A tyrosine on one strand of the target, a bacterial DUF2147 domain-containing protein, offers a binder both a ring to lean against and a hydroxyl for hydrogen bonding. Our binder is an 89-residue helical minibinder. All structures and binding outcomes here are computational estimates, and none has been measured.

Target sequence: MIKLNLIIKTFFIVVCSLHAKTELNGKWYKVGTNWQIYLNINSTKEGQVLEQYIKVADNQNLIYSRKIHKSWFGKIYTNTEYDGKFYRSVLKFVDGETIIYGNELYKKYDLPRDFLKGN

Starting binder: SEKALRAKAKLLRDVRKVIRKELKGKVSERAIEKLLRDIAREVRAAKSKGEASNAILFLIARAHHGLSKKDRLSLFGEISPVLYNYSHA

Here is the predicted structure of the unmutated complex.
Amino acid sequence: MIKLNLIIKTFFIVVCSLHAKTELNGKWYKVGTNWQIYLNINSTKEGQVLEQYIKVADNQNLIYSRKIHKSWFGKIYTNTEYDGKFYRSVLKFVDGETIIYGNELYKKYDLPRDFLKGN
Amino acid sequence: SEKALRAKAKLLRDVRKVIRKELKGKVSERAIEKLLRDIAREVRAAKSKGEASNAILFLIARAHHGLSKKDRLSLFGEISPVLYNYSHA
Repeated sequence: MIKLNLIIKTFFIVVCSLHAKTELNGKWYKVGTNWQIYLNINSTKEGQVLEQYIKVADNQNLIYSRKIHKSWFGKIYTNTEYDGKFYRSVLKFVDGETIIYGNELYKKYDLPRDFLKGN
Repeated sequence: SEKALRAKAKLLRDVRKVIRKELKGKVSERAIEKLLRDIAREVRAAKSKGEASNAILFLIARAHHGLSKKDRLSLFGEISPVLYNYSHA
């Protein structure tokens, strides 16, 4: 019994850890923007960072760069401060290749073309 | 709806303030007014809050003539909370 419970807990922890690790880093393209607005999420020495870009012609324009935070309940979000007020943008997984961030849908770069606008 | 129209009006007022403040002395007044007219047109035509926000970001990004990368990043930074408040209104 104790051995089985440990195996189940260990398996659950490993599955959850792999899910969190493999799902977030990378490029996430805003639905309806023809690949022109995207998030680049990457790990740095200071932690995980979310950058938002807009591409016009050959120019990649950085809109902002923000640290990713995770609450002890596992909520994923970014904060920014403006005029003494904090603005929180929550990131939620819809599935392994789709997220909602700041009330907008984003899809992973390597998805089939039919997940993009206008197809 | 009337609520959606009021939200767009507030968005346009707030965006206009930021753009005039951030671009004054950096680009011509003619360029500023053209940008603001284009923003107003696209925001009024937008069918969702996402479309309106995207249009503002695209128009700022396309107004690369006369703006350095540093000045454009600063403008994006000042616009972000305005777009946030619009999206969450």

That tyrosine is Tyr82. Binder helix 4 lies against it and target Tyr87, while helix 3 covers target Ile37, Ile54 and Ile63. Each round mutates the best design so far, called the parent.

Round 1 is G50F+F76N, and the predicted call is far worse. In the parent, Gly50 on helix 3 grazes target Glu104, and Phe76 on helix 4 rests on target Ile63. The variant cannot be placed reliably on the target. Crowding at 50 or lost hydrophobic contact at 76 could be responsible.

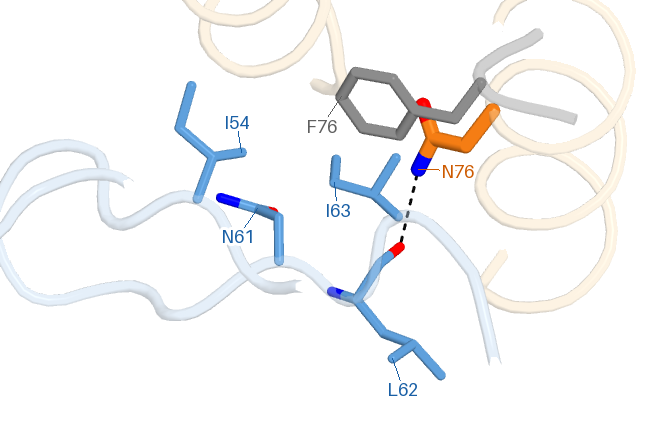
F76N beside target Ile54, Asn61, Leu62 and Ile63, with the old side chain gray, the new one orange and target residues blue. Here and below, any dashes link polar atoms that lie close in one sampled model; only those that persist from model to model count as bonds in the text.

For the G50D variant of round 2, predicted affinity falls sharply relative to the parent. Again no dependable bound arrangement emerges. Aspartate would bring a negative charge close to target Glu104, so repulsion is a plausible cause.

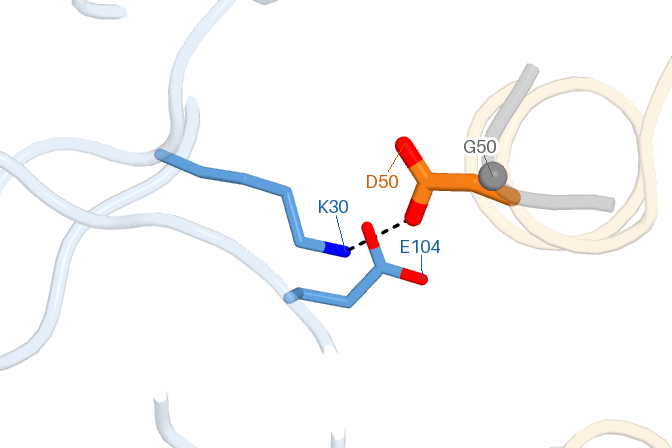
G50D with target Lys30 and Glu104.

The round 3 mutant, N54F, is classified by prediction as strongly affinity-reducing. Asn54 on helix 3 hydrogen-bonds to target Lys30 and lies against Ile37. Phenylalanine is bulkier and cannot make that bond, which may be why the variant finds no convincing fit.

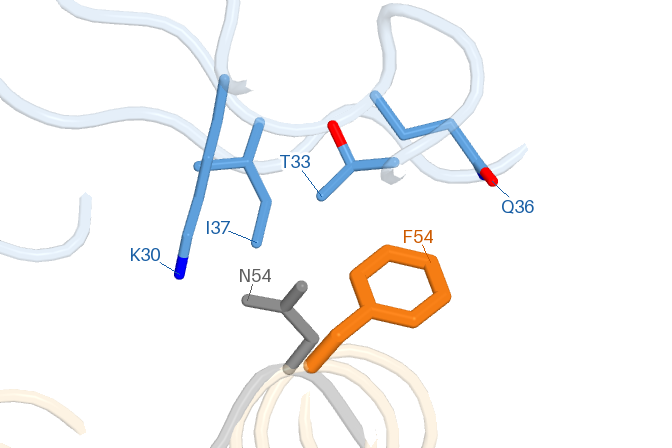
N54F with target Lys30, Thr33, Gln36 and Ile37.

Round 4 sets N85A against the parent: a large predicted binding advantage to the variant, which becomes the parent. Asn85 on helix 4 only brushes target Tyr87, whereas alanine nestles against both Tyr82 and Tyr87. A small nonpolar group seems to suit these rings better than an amide. Elsewhere, binder Asp14 gains a hydrogen bond to Tyr82 and Phe76 reaches target Ile54 and Asn61, although binder Pro81 leaves Tyr87 and Tyr84 leaves target Arg88.

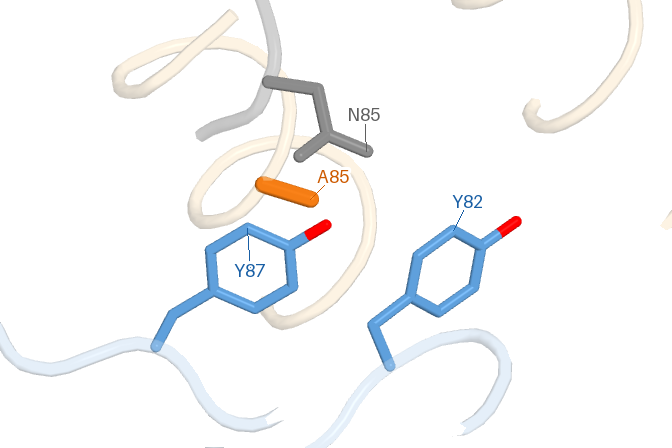
N85A with target Tyr82 and Tyr87.

Round 5 is F58D, and the computed call is far worse. Phe58 on helix 3 spreads over target Gln36, Ile37 and Ile54, while aspartate offers just a hydrogen bond to Gln36. A short, charged side chain probably sits poorly beside those isoleucines in this parent.

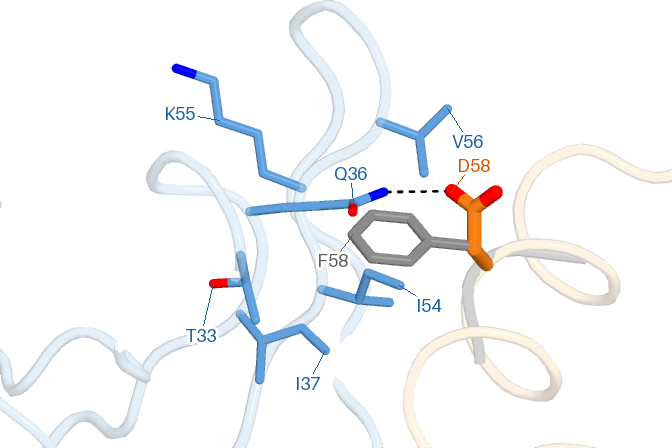
F58D with target Gln36, Ile37, Ile54 and their neighbours.

For the L73R variant of round 6, predicted affinity rises, and the mutation is carried forward. Leu73 on helix 4 leans on target Leu62, which arginine hardly reaches. Farther along the helix, Tyr84 gains contact with target Asn79, including a hydrogen bond to its backbone. The local contacts do not explain the gain.

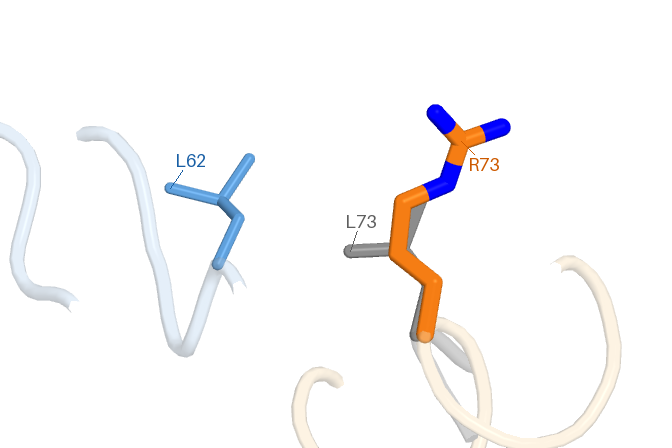
L73R with target Leu62.

The round 7 mutant, S80A, is predicted to be affinity-neutral, so the parent stays. Ser80 on helix 4 touches target Tyr64 and hydrogen-bonds to Arg66. Alanine keeps Tyr64 and exchanges the bond for contact with target Ile63, apparently an even trade.

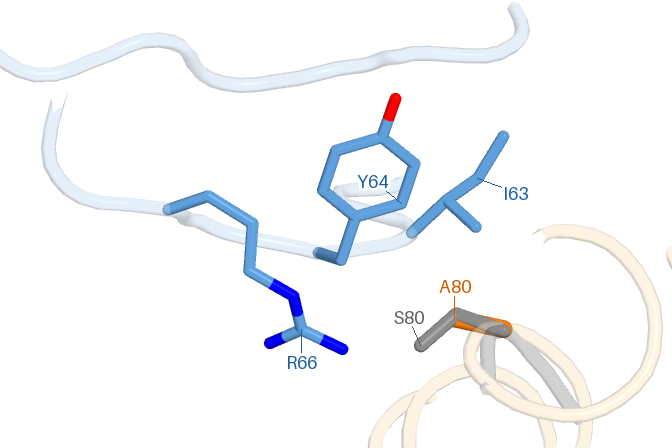
S80A with target Ile63, Tyr64 and Arg66.

Round 8 sets H64V+Y84V against the parent: advantage to the variant in predicted binding, and both mutations are kept. Position 64 on helix 3 has no lasting target contact with either side chain. Tyr84 hydrogen-bonds to target Thr78, Asn79 and Ser89, and valine gives up that network while staying against Thr80 and Tyr87. Binder Phe58 gains target Val56, His65 gains target Asn59, and Ser80 loses its bond to target Arg66. A smaller residue at 84 may let the binder settle differently, but neither mutation can be credited alone.

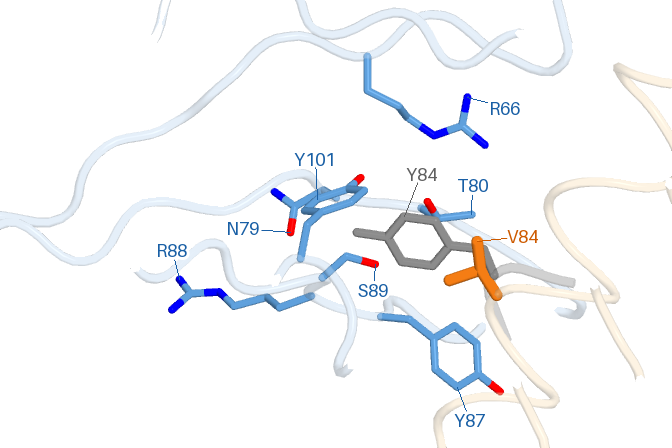
Y84V with target Arg66, Asn79, Thr80, Tyr87, Ser89 and their neighbours.

Round 9 is N54Y+F58E, and the predicted call is no real difference, so the parent stays. Tyr54 loses target Lys30 but keeps Ile37 and hydrogen-bonds to Gln36 and the Thr33 backbone. Glu58 only skims the surface that phenylalanine covers. Binder Ala61 also loses target Ile54, and Val84 loses Tyr87. Tyrosine's new bonds may offset these losses.

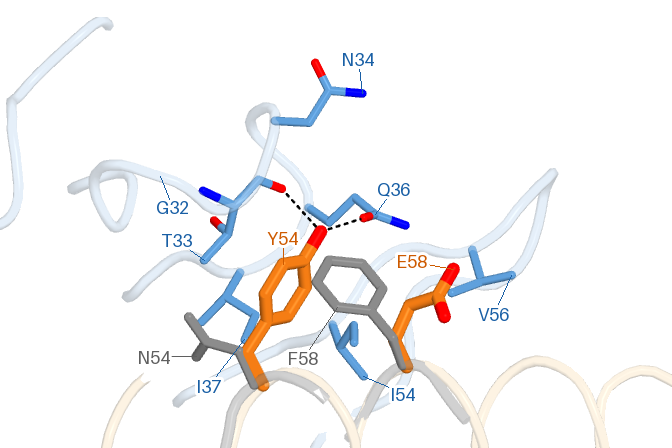
N54Y+F58E with target Thr33, Gln36, Ile37, Ile54 and Val56.

For the V82F variant of round 10, predicted affinity stays about level, and the mutation is not kept. Either side chain on helix 4 meets the target's Tyr82. Binder Lys10 gains a hydrogen bond to that tyrosine, while Val84 slips off target Tyr87. The extra bulk brings no evident net benefit.

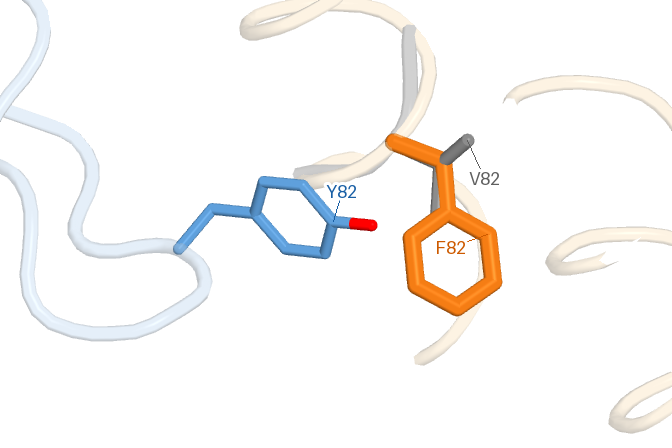
Binder V82F with target Tyr82.

The round 11 mutant, N54D, is computed to be affinity-neutral and is set aside. Aspartate stays against target Lys30 and Ile37, turning the hydrogen bond with the lysine into a salt bridge, while binder Val84 loses Tyr87. The cost of stripping water from the charges may cancel their attraction.

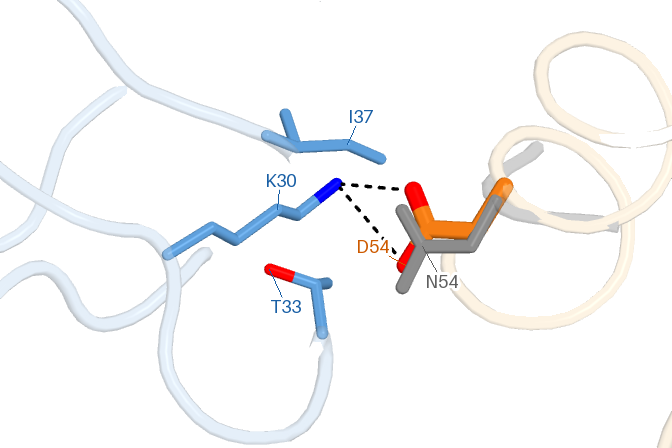
N54D with target Lys30, Thr33 and Ile37.

Round 12 sets F58V against the parent: a tie in predicted binding, so Phe58 remains. Its ring spans target Thr33, Gln36, Ile37, Ile54 and Val56, whereas valine reaches only Ile54. Binder Val84 again loses Tyr87. The contacts do not explain why this costs so little, but the full ring appears dispensable in this parent.

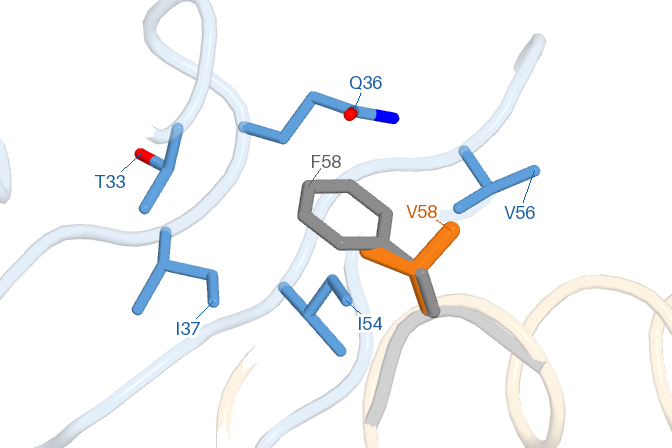
F58V with target Thr33, Gln36, Ile37, Ile54 and Val56.

Round 13 is D14F, and the computed call is about the same, leaving the parent in place. Asp14 on helix 1 hydrogen-bonds to target Tyr82, which phenylalanine merely grazes, and binder Phe58 loses target Val56. That hydrogen bond seems to contribute little.

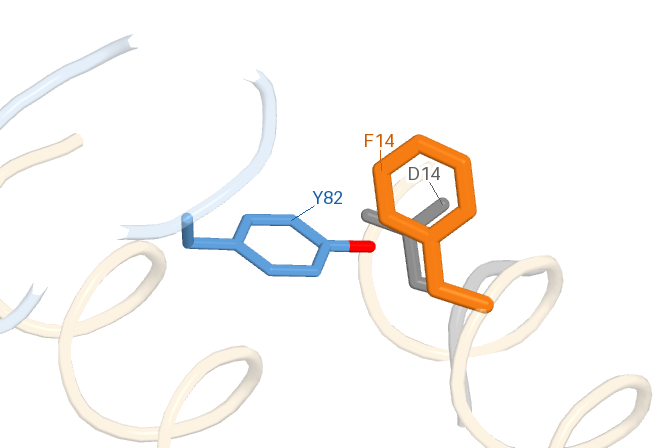
D14F with target Tyr82.

For the F58K variant of round 14, expected affinity holds roughly level, and the parent is retained. Lysine keeps target Thr33 and Ile54 but gives up Gln36, Ile37 and Val56. Its long hydrocarbon stem may supply packing that aspartate cannot, although F58D belongs to an earlier parent, so the comparison is imperfect.

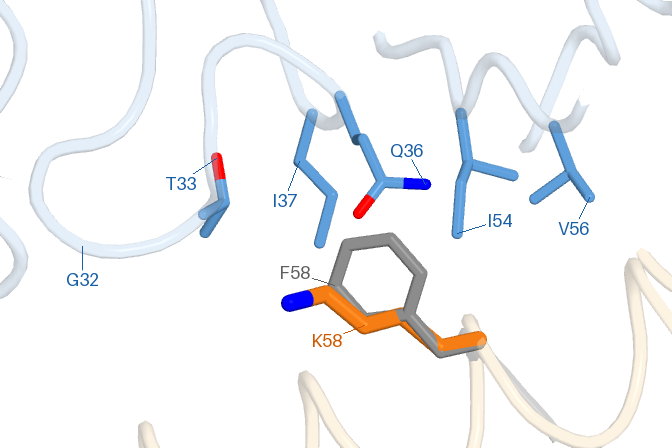
F58K with target Thr33, Gln36, Ile37, Ile54 and Val56.

The round 15 mutant, L5Q+G50S, is classified by prediction as affinity-neutral and is not carried forward. Position 5 on helix 1 has no persistent target contact before or after. Ser50 hydrogen-bonds to target Glu104, which glycine only brushes, while binder Val84 loses Tyr87. Serine is probably tolerated because it is small and uncharged.

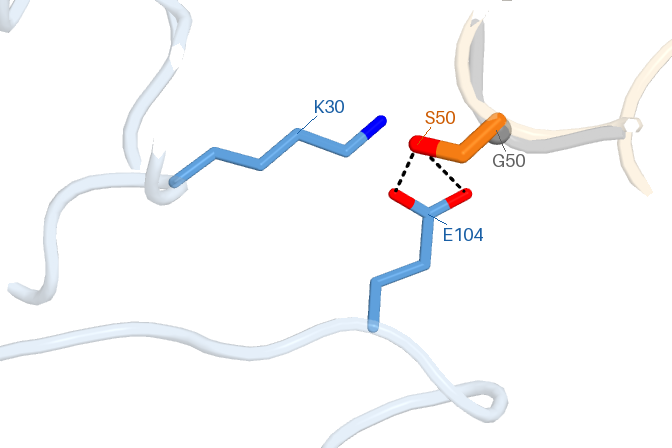
G50S with target Lys30 and Glu104.

Round 16 sets L57K+H65I against the parent: a tie in modelled binding, so neither is kept. Lys57 on helix 3 preserves leucine's contact with target Ile63 and hydrogen-bonds to Gln52, but brings its positive charge near target Lys30. In the following loop, Ile65 trades histidine's hydrogen bond to target Asp58 for contact with Val56, keeping its backbone bond to Asn59. Binder Arg72 also gains a bond to Asn59. Gains and penalties may balance.

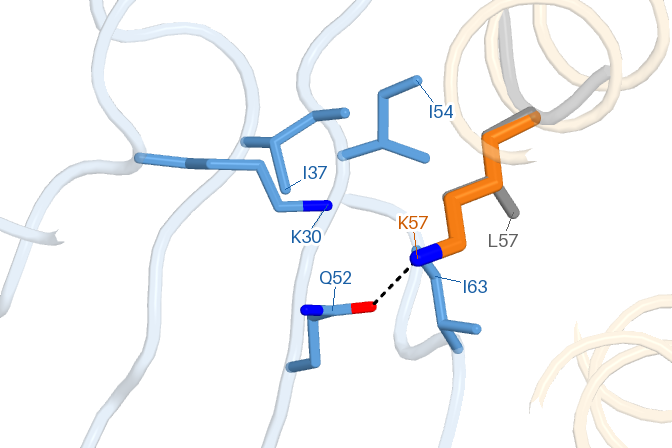
L57K with target Lys30, Ile37, Gln52, Ile54 and Ile63.

The best design of the series is the round 8 variant, H64V+L73R+Y84V+N85A relative to the start, which it far surpasses in predicted binding.

Final binder: SEKALRAKAKLLRDVRKVIRKELKGKVSERAIEKLLRDIAREVRAAKSKGEASNAILFLIARAVHGLSKKDRRSLFGEISPVLVAYSHA

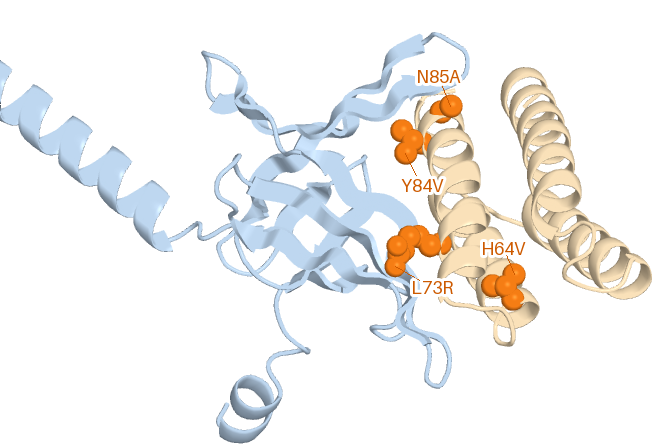
The final complex, with the target pale blue, the binder pale orange and side chains that differ from the start as orange spheres.

What does this target want? The predictions favor compact nonpolar side chains against its Tyr82 and Tyr87. Binder Ala85 is the clearest case, accompanied by Pro81, Val82 and Val84, the last supported only jointly with Val64. They also favor arginine over leucine at 73, for unclear reasons. Binder Leu57, Phe58, Ala61 and Phe76 cover the hydrophobic patch of target Ile37, Ile54, Val56 and Ile63, though position 58 accepts valine or lysine in the final design.

At the polar rim, the predictions favor a hydrogen-bonding side chain at binder position 54, near target Lys30, and a small, uncharged residue at 50, near target Glu104. Added hydrogen bonds or a salt bridge bring no dependable gain. The substitutions they warn against, each tested on an earlier parent, are aspartate at 50 or 58, phenylalanine at 54, and the pair G50F+F76N.